A protein surface that mixes greasy side chains with acidic ones poses a double problem: a binder must cover the former without stranding the latter away from water or a polar partner. This site, on an IraD/Gp25-like domain-containing protein from Eubacteriales, was such a surface. All structures and effects on binding came from computer prediction, not laboratory measurement.

The target sequence: MDLSGIEISFNYGDSSEAERKEIIRNVQTLLTTPVGTCPLYRDFGLDVTYLDYPMDLAQNLFAVAAMEAVERWEPRVIVTEVTFEADANGHLKAKVVIANAR

The starting minibinder, 91 residues long: SNYYKILLALLLNLKGGGGIYKVSESLIEVAKKILKKDPKAKKIFKKFIKEVAGDEVDADDFDSLKEYFKDLSAKELLKHAKKFRKIVKEN

Predicted starting complex, target first:
């Protein structure tokens, strides 16, 4: 499964605009960084083992990987939904919805 | 070898009609094979289901599992995922 992009949506919360923007940036960076590629934080990033699996199973494993990464590295939010949408060229884009953990 | 990730994916995606992500038929098929062929994985999974859902949900009945998990919130699913990880680490 080869993703053309990852889109982050922040579902309603009490967070300030600045805090929401910070969280979205952090989650975007987190989910676009493969684990093991950040020298100072080897565990930082997304577990990309889903790339080893067929499309339908890979989508399920991506959702798990995203949820676990956010739980560990951006605990102010949780992943509540992951969907996949084909772009105009037929490439998949992941849509990840986050919400305040509390 | 990778039974933990497959079974965790099943648990987090078992919700029907919405939620984190719908479970694929391929995930169900692979999970069934793991539970049939790996007694340790089966024991751990049964222990987990008993702890969170009690005796009324049969870990061998995927329709019963879907019924139990279908209405859980993302927060409840995450809590269960943490419990499953703990049980795997302890066994």
């Amino acid at each position: 499964m080869d993703l053309s992009g990852i889109e982050i949506s922040f579902n309603y919360g009490d967070s300030s605009e600045a805090e929401r923007k910070e969280i979205i940036r952090n989650v975007q960076t987190l989910l676009t960084t493969p684990v093991g590629t950040c020298p100072l934080y080897r565990d930082f990033g997304l577990d990309v083992t889903y790339l080893d699996y067929p499309m339908d199973l890979a989508q399920n494993l991506f959702a798990v990987a995203a949820m676990e990464a956010v739980e560990r590295w951006e605990p102010r939010v949780i992943v509540t939904e992951v969907t996949f949408e084909a772009d105009a060229n037929g490439h998949l884009k992941a849509k990840v919805v986050i919400a305040n953990a509390r | 070898s990778n039974y933990y990730k497959i079974l965790l994916a099943l648990l987090l995606n078992l919700k029907g009609g919405g939620g984190i992500y719908k479970v694929s038929e391929s995930l169900i098929e692979v999970a069934k094979k793991i539970l049939k062929k790996d007694p340790k994985a089966k024991k751990i999974f049964k222990k987990f289901i008993k702890e969170v859902a009690g005796d009324e949900v049969d870990a061998d009945d995927f329709d019963s599992l879907k019924e139990y998990f279908k209405d859980l919130s993302a927060k409840e699913l995450l809590k269960h995922a943490k419990k499953f990880r703990k049980i795997v680490k302890e066994n």

The binder's first helix lay across target L57, L61, V64 and M67. A loop and the second helix met target D56 and N60, while the fifth helix reached target E68, E71 and I78. Each design mutated the best binder so far, called the reference, which was initially the starting sequence.

The first design changed A to F at position 9, L to V at position 27 and K to E at position 75. Binder A9 had grazed target N60, L61 and V64; L27 had rested on target L57 and N60; and K75 had met target I78 and A101, hydrogen-bonding to the latter's backbone. Predicted binding came out far weaker than for the reference. No reliable pose emerged, and no single mutation could be blamed.

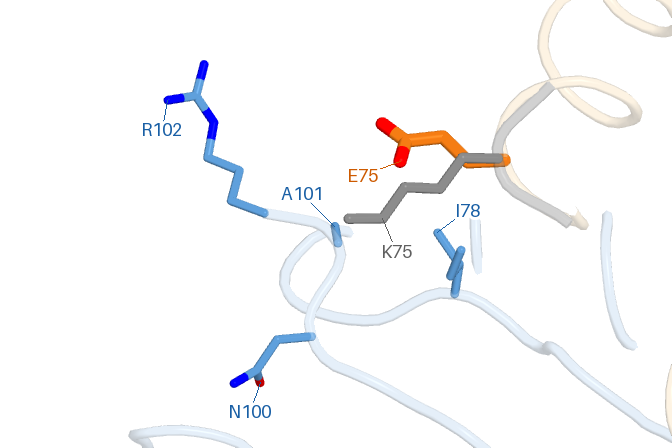
K to E at position 75 near target I78, A101 and R102, with the old side chain gray, the new orange and target residues blue. In every panel, a dashed line is a polar contact in that particular model; the description keeps to bonds found in a majority of the models.

Changing V to Q at position 23 replaced a loop residue that only brushed target N60. In the model, this left the binder about as sticky as before. Glutamine found no lasting partner, and binder Y21 lost contact with target Q59, suggesting that neither interaction mattered much. The reference stayed.

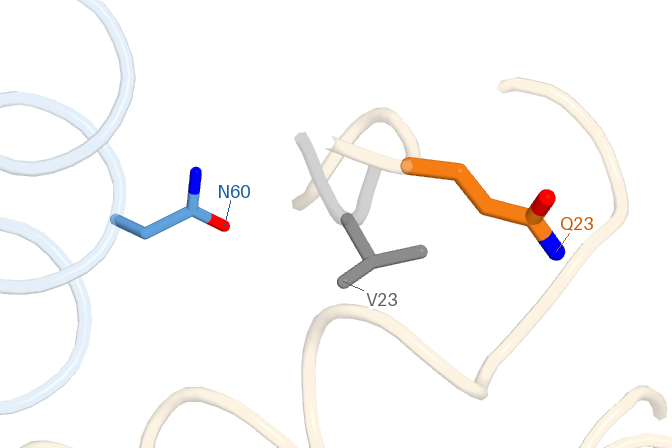
V to Q at position 23, beside target N60.

Next came L to F at position 8, A to L at position 9 and L to F at position 78. Binder L8 had covered target V64, A9 had grazed the same patch, and L78 had lain against target M67 and E71. The computed outcome was strongly negative for binding, with no dependable pose. Together, the larger side chains may have crowded the interface.

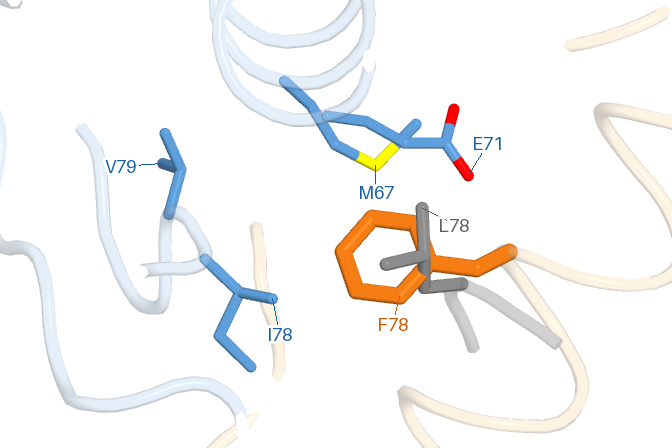
L to F at position 78, near target M67, E71 and I78.

Another design combined Y to H at position 4, K to L at position 22 and R to W at position 85. Binder Y4 and K22 had lightly touched target E68 and N60, respectively, while R85 formed salt bridges with target E68 and E71. Predicted binding came out much weaker, and the pose was uncertain. Losing those charge pairs was a plausible cause, though not an isolated one.

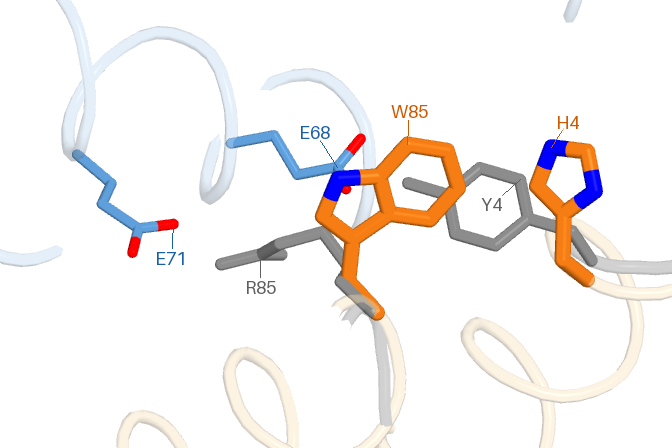
R to W at position 85 and Y to H at position 4, near target E68 and E71.

Mutating A to D at position 74 replaced a methyl group resting on target T80. This rendered the modelled binder less sticky, with no trustworthy placement. Aspartate probably paid a price for shedding water without gaining a partner.

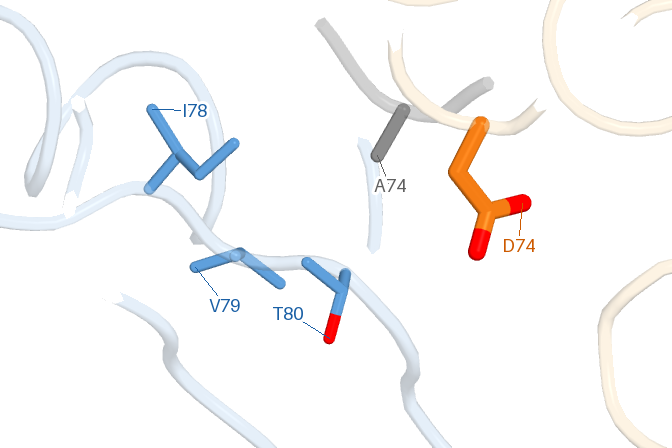
A to D at position 74, near target I78, V79 and T80.

The mutation L to Q at position 27 altered the second helix where it met target L57 and N60. The computed effect on binding was negative, and the new contacts could not be established. A polar amide was presumably a poor neighbour for the target's leucine.

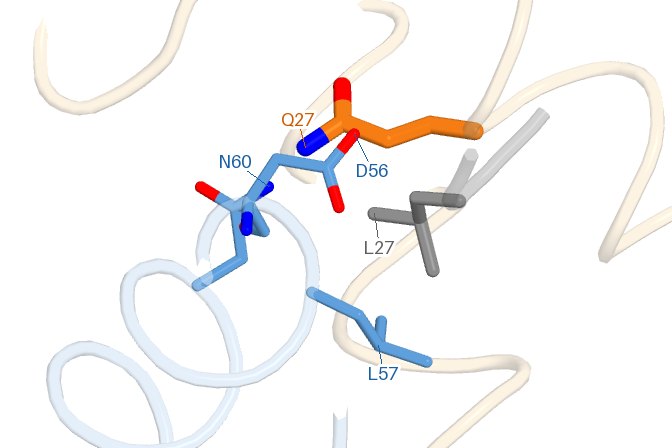
L to Q at position 27, near target D56, L57 and N60.

Changing I to N at position 20 affected a loop residue whose backbone hydrogen-bonded to that of target V82. Predicted binding came out weaker, without a reliable pose. Asparagine could make the same backbone bond, so the contacts offered no direct explanation.

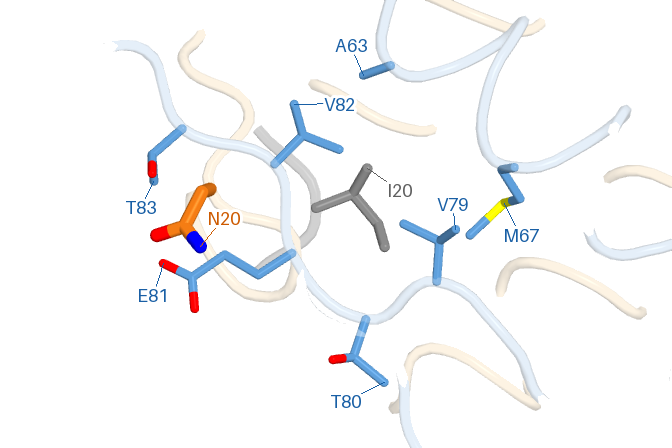
I to N at position 20, near target A63, M67 and V82.

With L to M at position 78, a design replaced the leucine lying against target M67 and E71. The modelled binder was no more or less sticky. Methionine kept both contacts, apparently a fair hydrophobic substitute, and new hydrogen bonds from binder K22 and S24 to target N60 brought no evident benefit. The reference kept leucine.

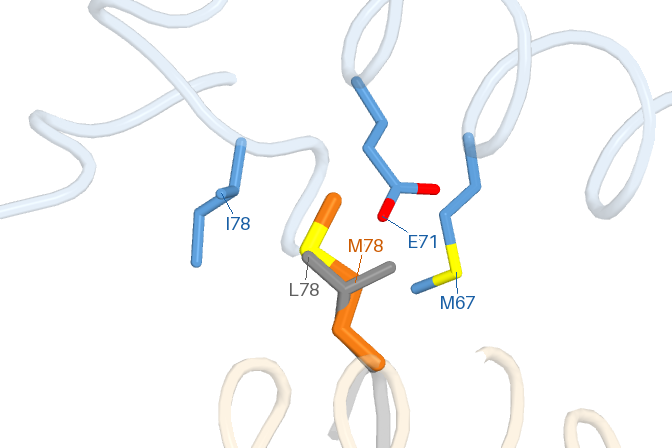
L to M at position 78, near target M67, E71 and I78.

The mutation L to K at position 27 revisited the contact with target L57 and N60. Its computed outcome was negative for binding, and the pose was unresolved. Taken with glutamine, lysine suggested that this position needed a nonpolar side chain.

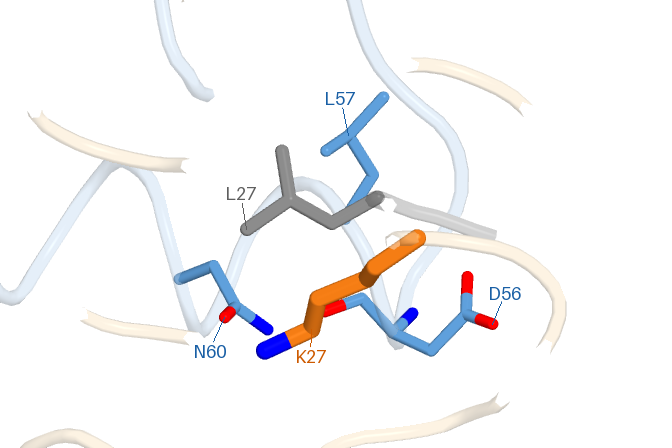
L to K at position 27, near target D56, L57 and N60.

Changing L to F at position 77 replaced a fifth-helix residue with no persistent target contact. Predicted binding came out far stronger, and this design became the reference. Phenylalanine reached target M67, probably covering exposed hydrophobic surface, since aromatic rings pair well with methionine. Elsewhere, binder L12 gained contact with target A63 and binder N13 hydrogen-bonded to target N60, while binder I20 lost its backbone bond to target V82.

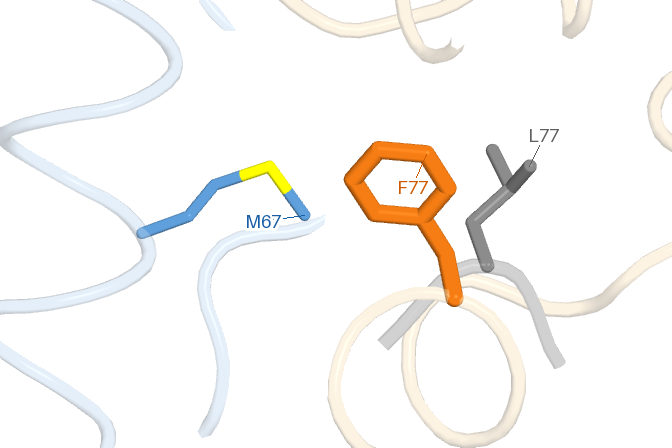
L to F at position 77, beside target M67.

The next design combined N to L at position 2, K to E at position 75 and R to K at position 85. Binder N2 had brushed target Y53, K75 had held target I78 and A101, and R85 had paired with target E68 and E71. These mutations rendered the modelled binder much less sticky, with no credible pose. Both designs reversing the charge at position 75 had fared badly, but neither tested it alone.

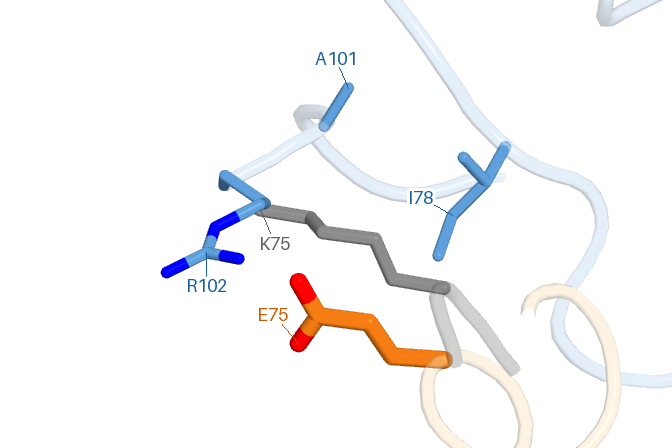
K to E at position 75, near target I78, A101 and R102.

Mutating G to K at position 18 added a side chain where the loop skimmed target T80, E81 and V82. The computed effect on binding was negative. Lysine merely grazed target E81, and binder Y4 lost a hydrogen bond to target E68. The long side chain may have disturbed the fit without earning a salt bridge.

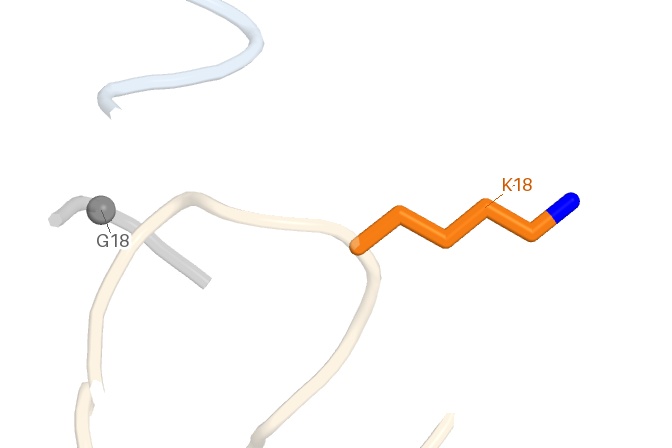
G to K at position 18, with no target residue close enough to draw.

The mutation S to T at position 24 added a methyl group to a residue lightly touching target D56. Predicted binding came out weaker. Threonine pressed more closely on that aspartate, perhaps placing carbon where the carboxylate preferred water.

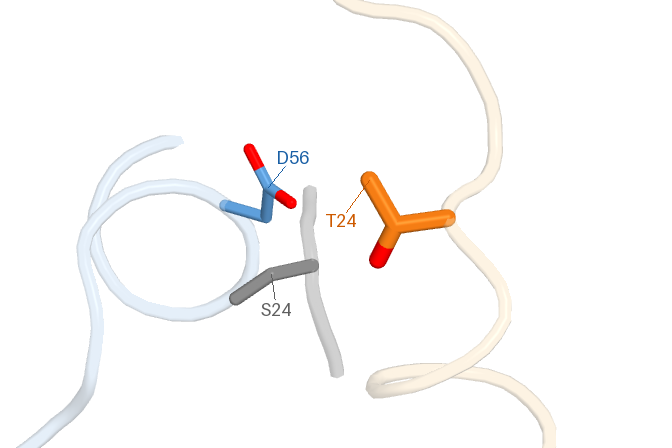
S to T at position 24, beside target D56.

Changing L to Y at position 12 replaced a first-helix residue seated on target A63, V64 and M67. This rendered the modelled binder stickier, and the design became the reference. Tyrosine kept those contacts and reached target N60, so its broader ring likely covered the patch better. Binder F77 also reached target V64 and binder K5 engaged target T49, although some polar links to target E68 and E71 disappeared.

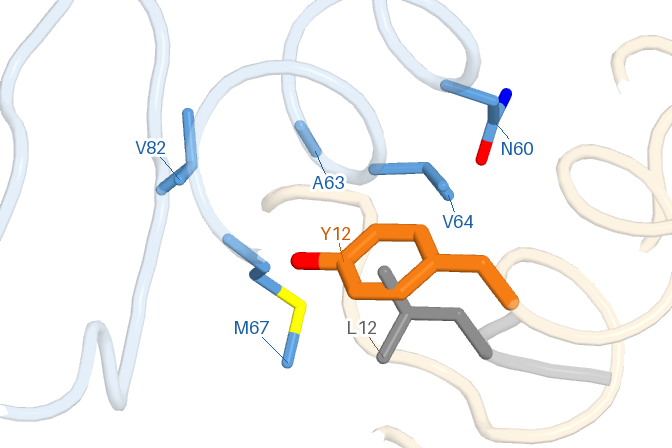
L to Y at position 12, near target N60, A63, V64 and M67.

Next came Y to E at position 3, I to N at position 20 and L to V at position 72, none of which then held a steady target contact. The computed outcome was positive for binding, and all three entered the reference. Binder N20 brushed target F84, E3 and V72 still lacked partners, and binder N2 gained a hydrogen bond to target Y53. No mutation could be credited individually. Asparagine at position 20 had hurt earlier, and was perhaps tolerated now that the backbone bond there had gone.

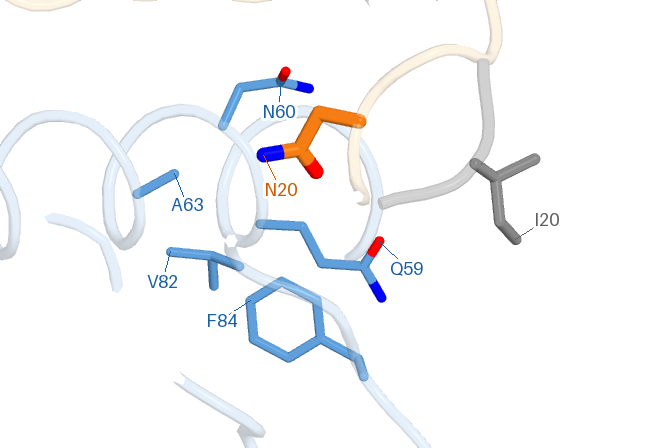
I to N at position 20, near target N60, V82 and F84.

The mutation L to I at position 78 reshaped a side chain nestled among target M67, E68, E71 and I78. Predicted binding came out about equal, and the reference stayed. Isoleucine lost target I78, but binder A74 and K82 settled against target T80 and E71, respectively, possibly compensating.

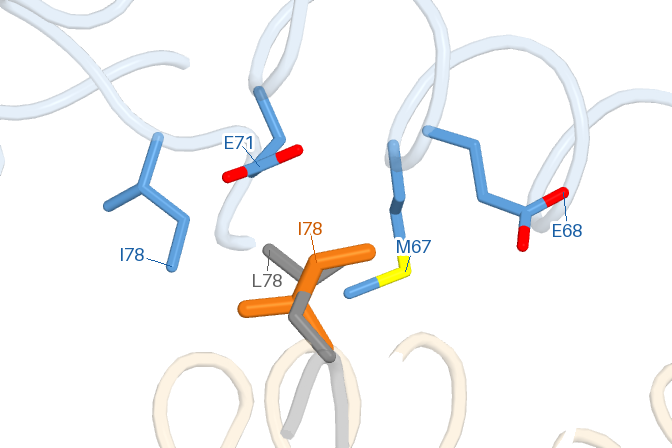
L to I at position 78, near target M67, E68, E71 and I78.

Another design joined K to R at position 5, S to A at position 24 and L to I at position 78. Binder K5 had paired with target D47 and hydrogen-bonded to target T49, S24 now hydrogen-bonded to target D56, and L78 sat as before. The modelled binder became far less sticky. Arginine moved its salt bridge to target E68 and left target T49, alanine lost target D56, and isoleucine retained only target E71 and I78. Since isoleucine alone had been neutral, suspicion fell on the lost polar interactions, without separating them.

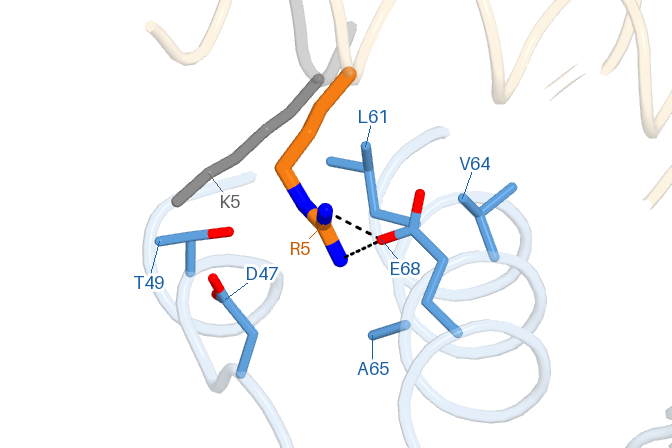
K to R at position 5, near target D47, T49, A65 and E68.

Changing G to A at position 18 replaced a glycine that just reached target E81. The computed outcome was flat for binding, and the reference stayed. Alanine made no lasting contact, suggesting that the loop tolerated a small side chain more readily than lysine.

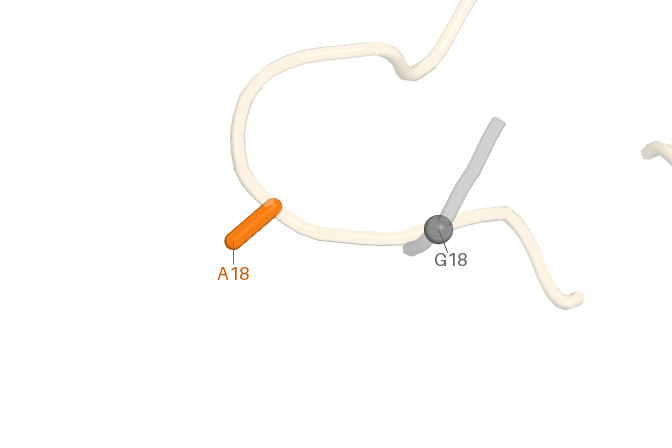
G to A at position 18, with no target residue close enough to draw.

The best design overall carried F77, Y12, E3, N20 and V72, and was predicted to bind far better than the start, with a confidently modelled interface.

Its sequence: SNEYKILLALLYNLKGGGGNYKVSESLIEVAKKILKKDPKAKKIFKKFIKEVAGDEVDADDFDSLKEYFKDVSAKEFLKHAKKFRKIVKEN

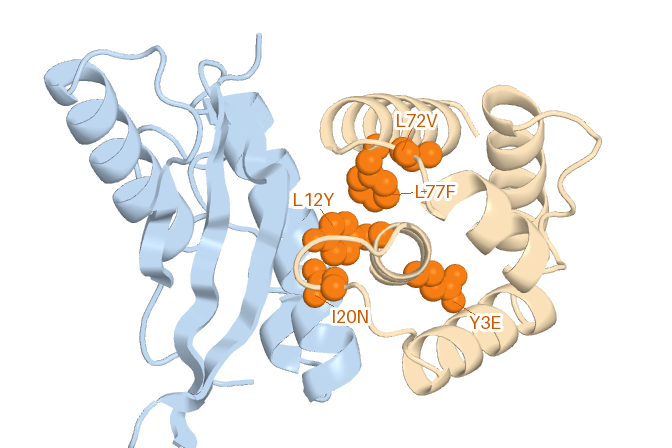
The final complex, with the target pale blue, the binder pale orange and side chains differing from the start as orange spheres.

The predictions favored aromatic cover for the target's hydrophobic patch: binder Y12 over target A63, V64 and M67, and binder F77 over the last two. They also favored leucine at binder position 27 against target L57, and a medium-sized hydrophobic residue at position 78, where leucine, methionine and isoleucine served about equally.

Around that core, the favored design supplied polar partners: binder K5 for target D47 and T49, N13 for target N60, S24 and S26 for target D56, K75 for the backbone of target A101, and K82 and R85 for target E71 and E68. Most of these were never tested singly. The predictions argued against polar or charged residues at binder position 27, aspartate at 74, lysine at 18 and threonine at 24, and, less certainly, against reversing the charge at 75 or enlarging several core side chains at once.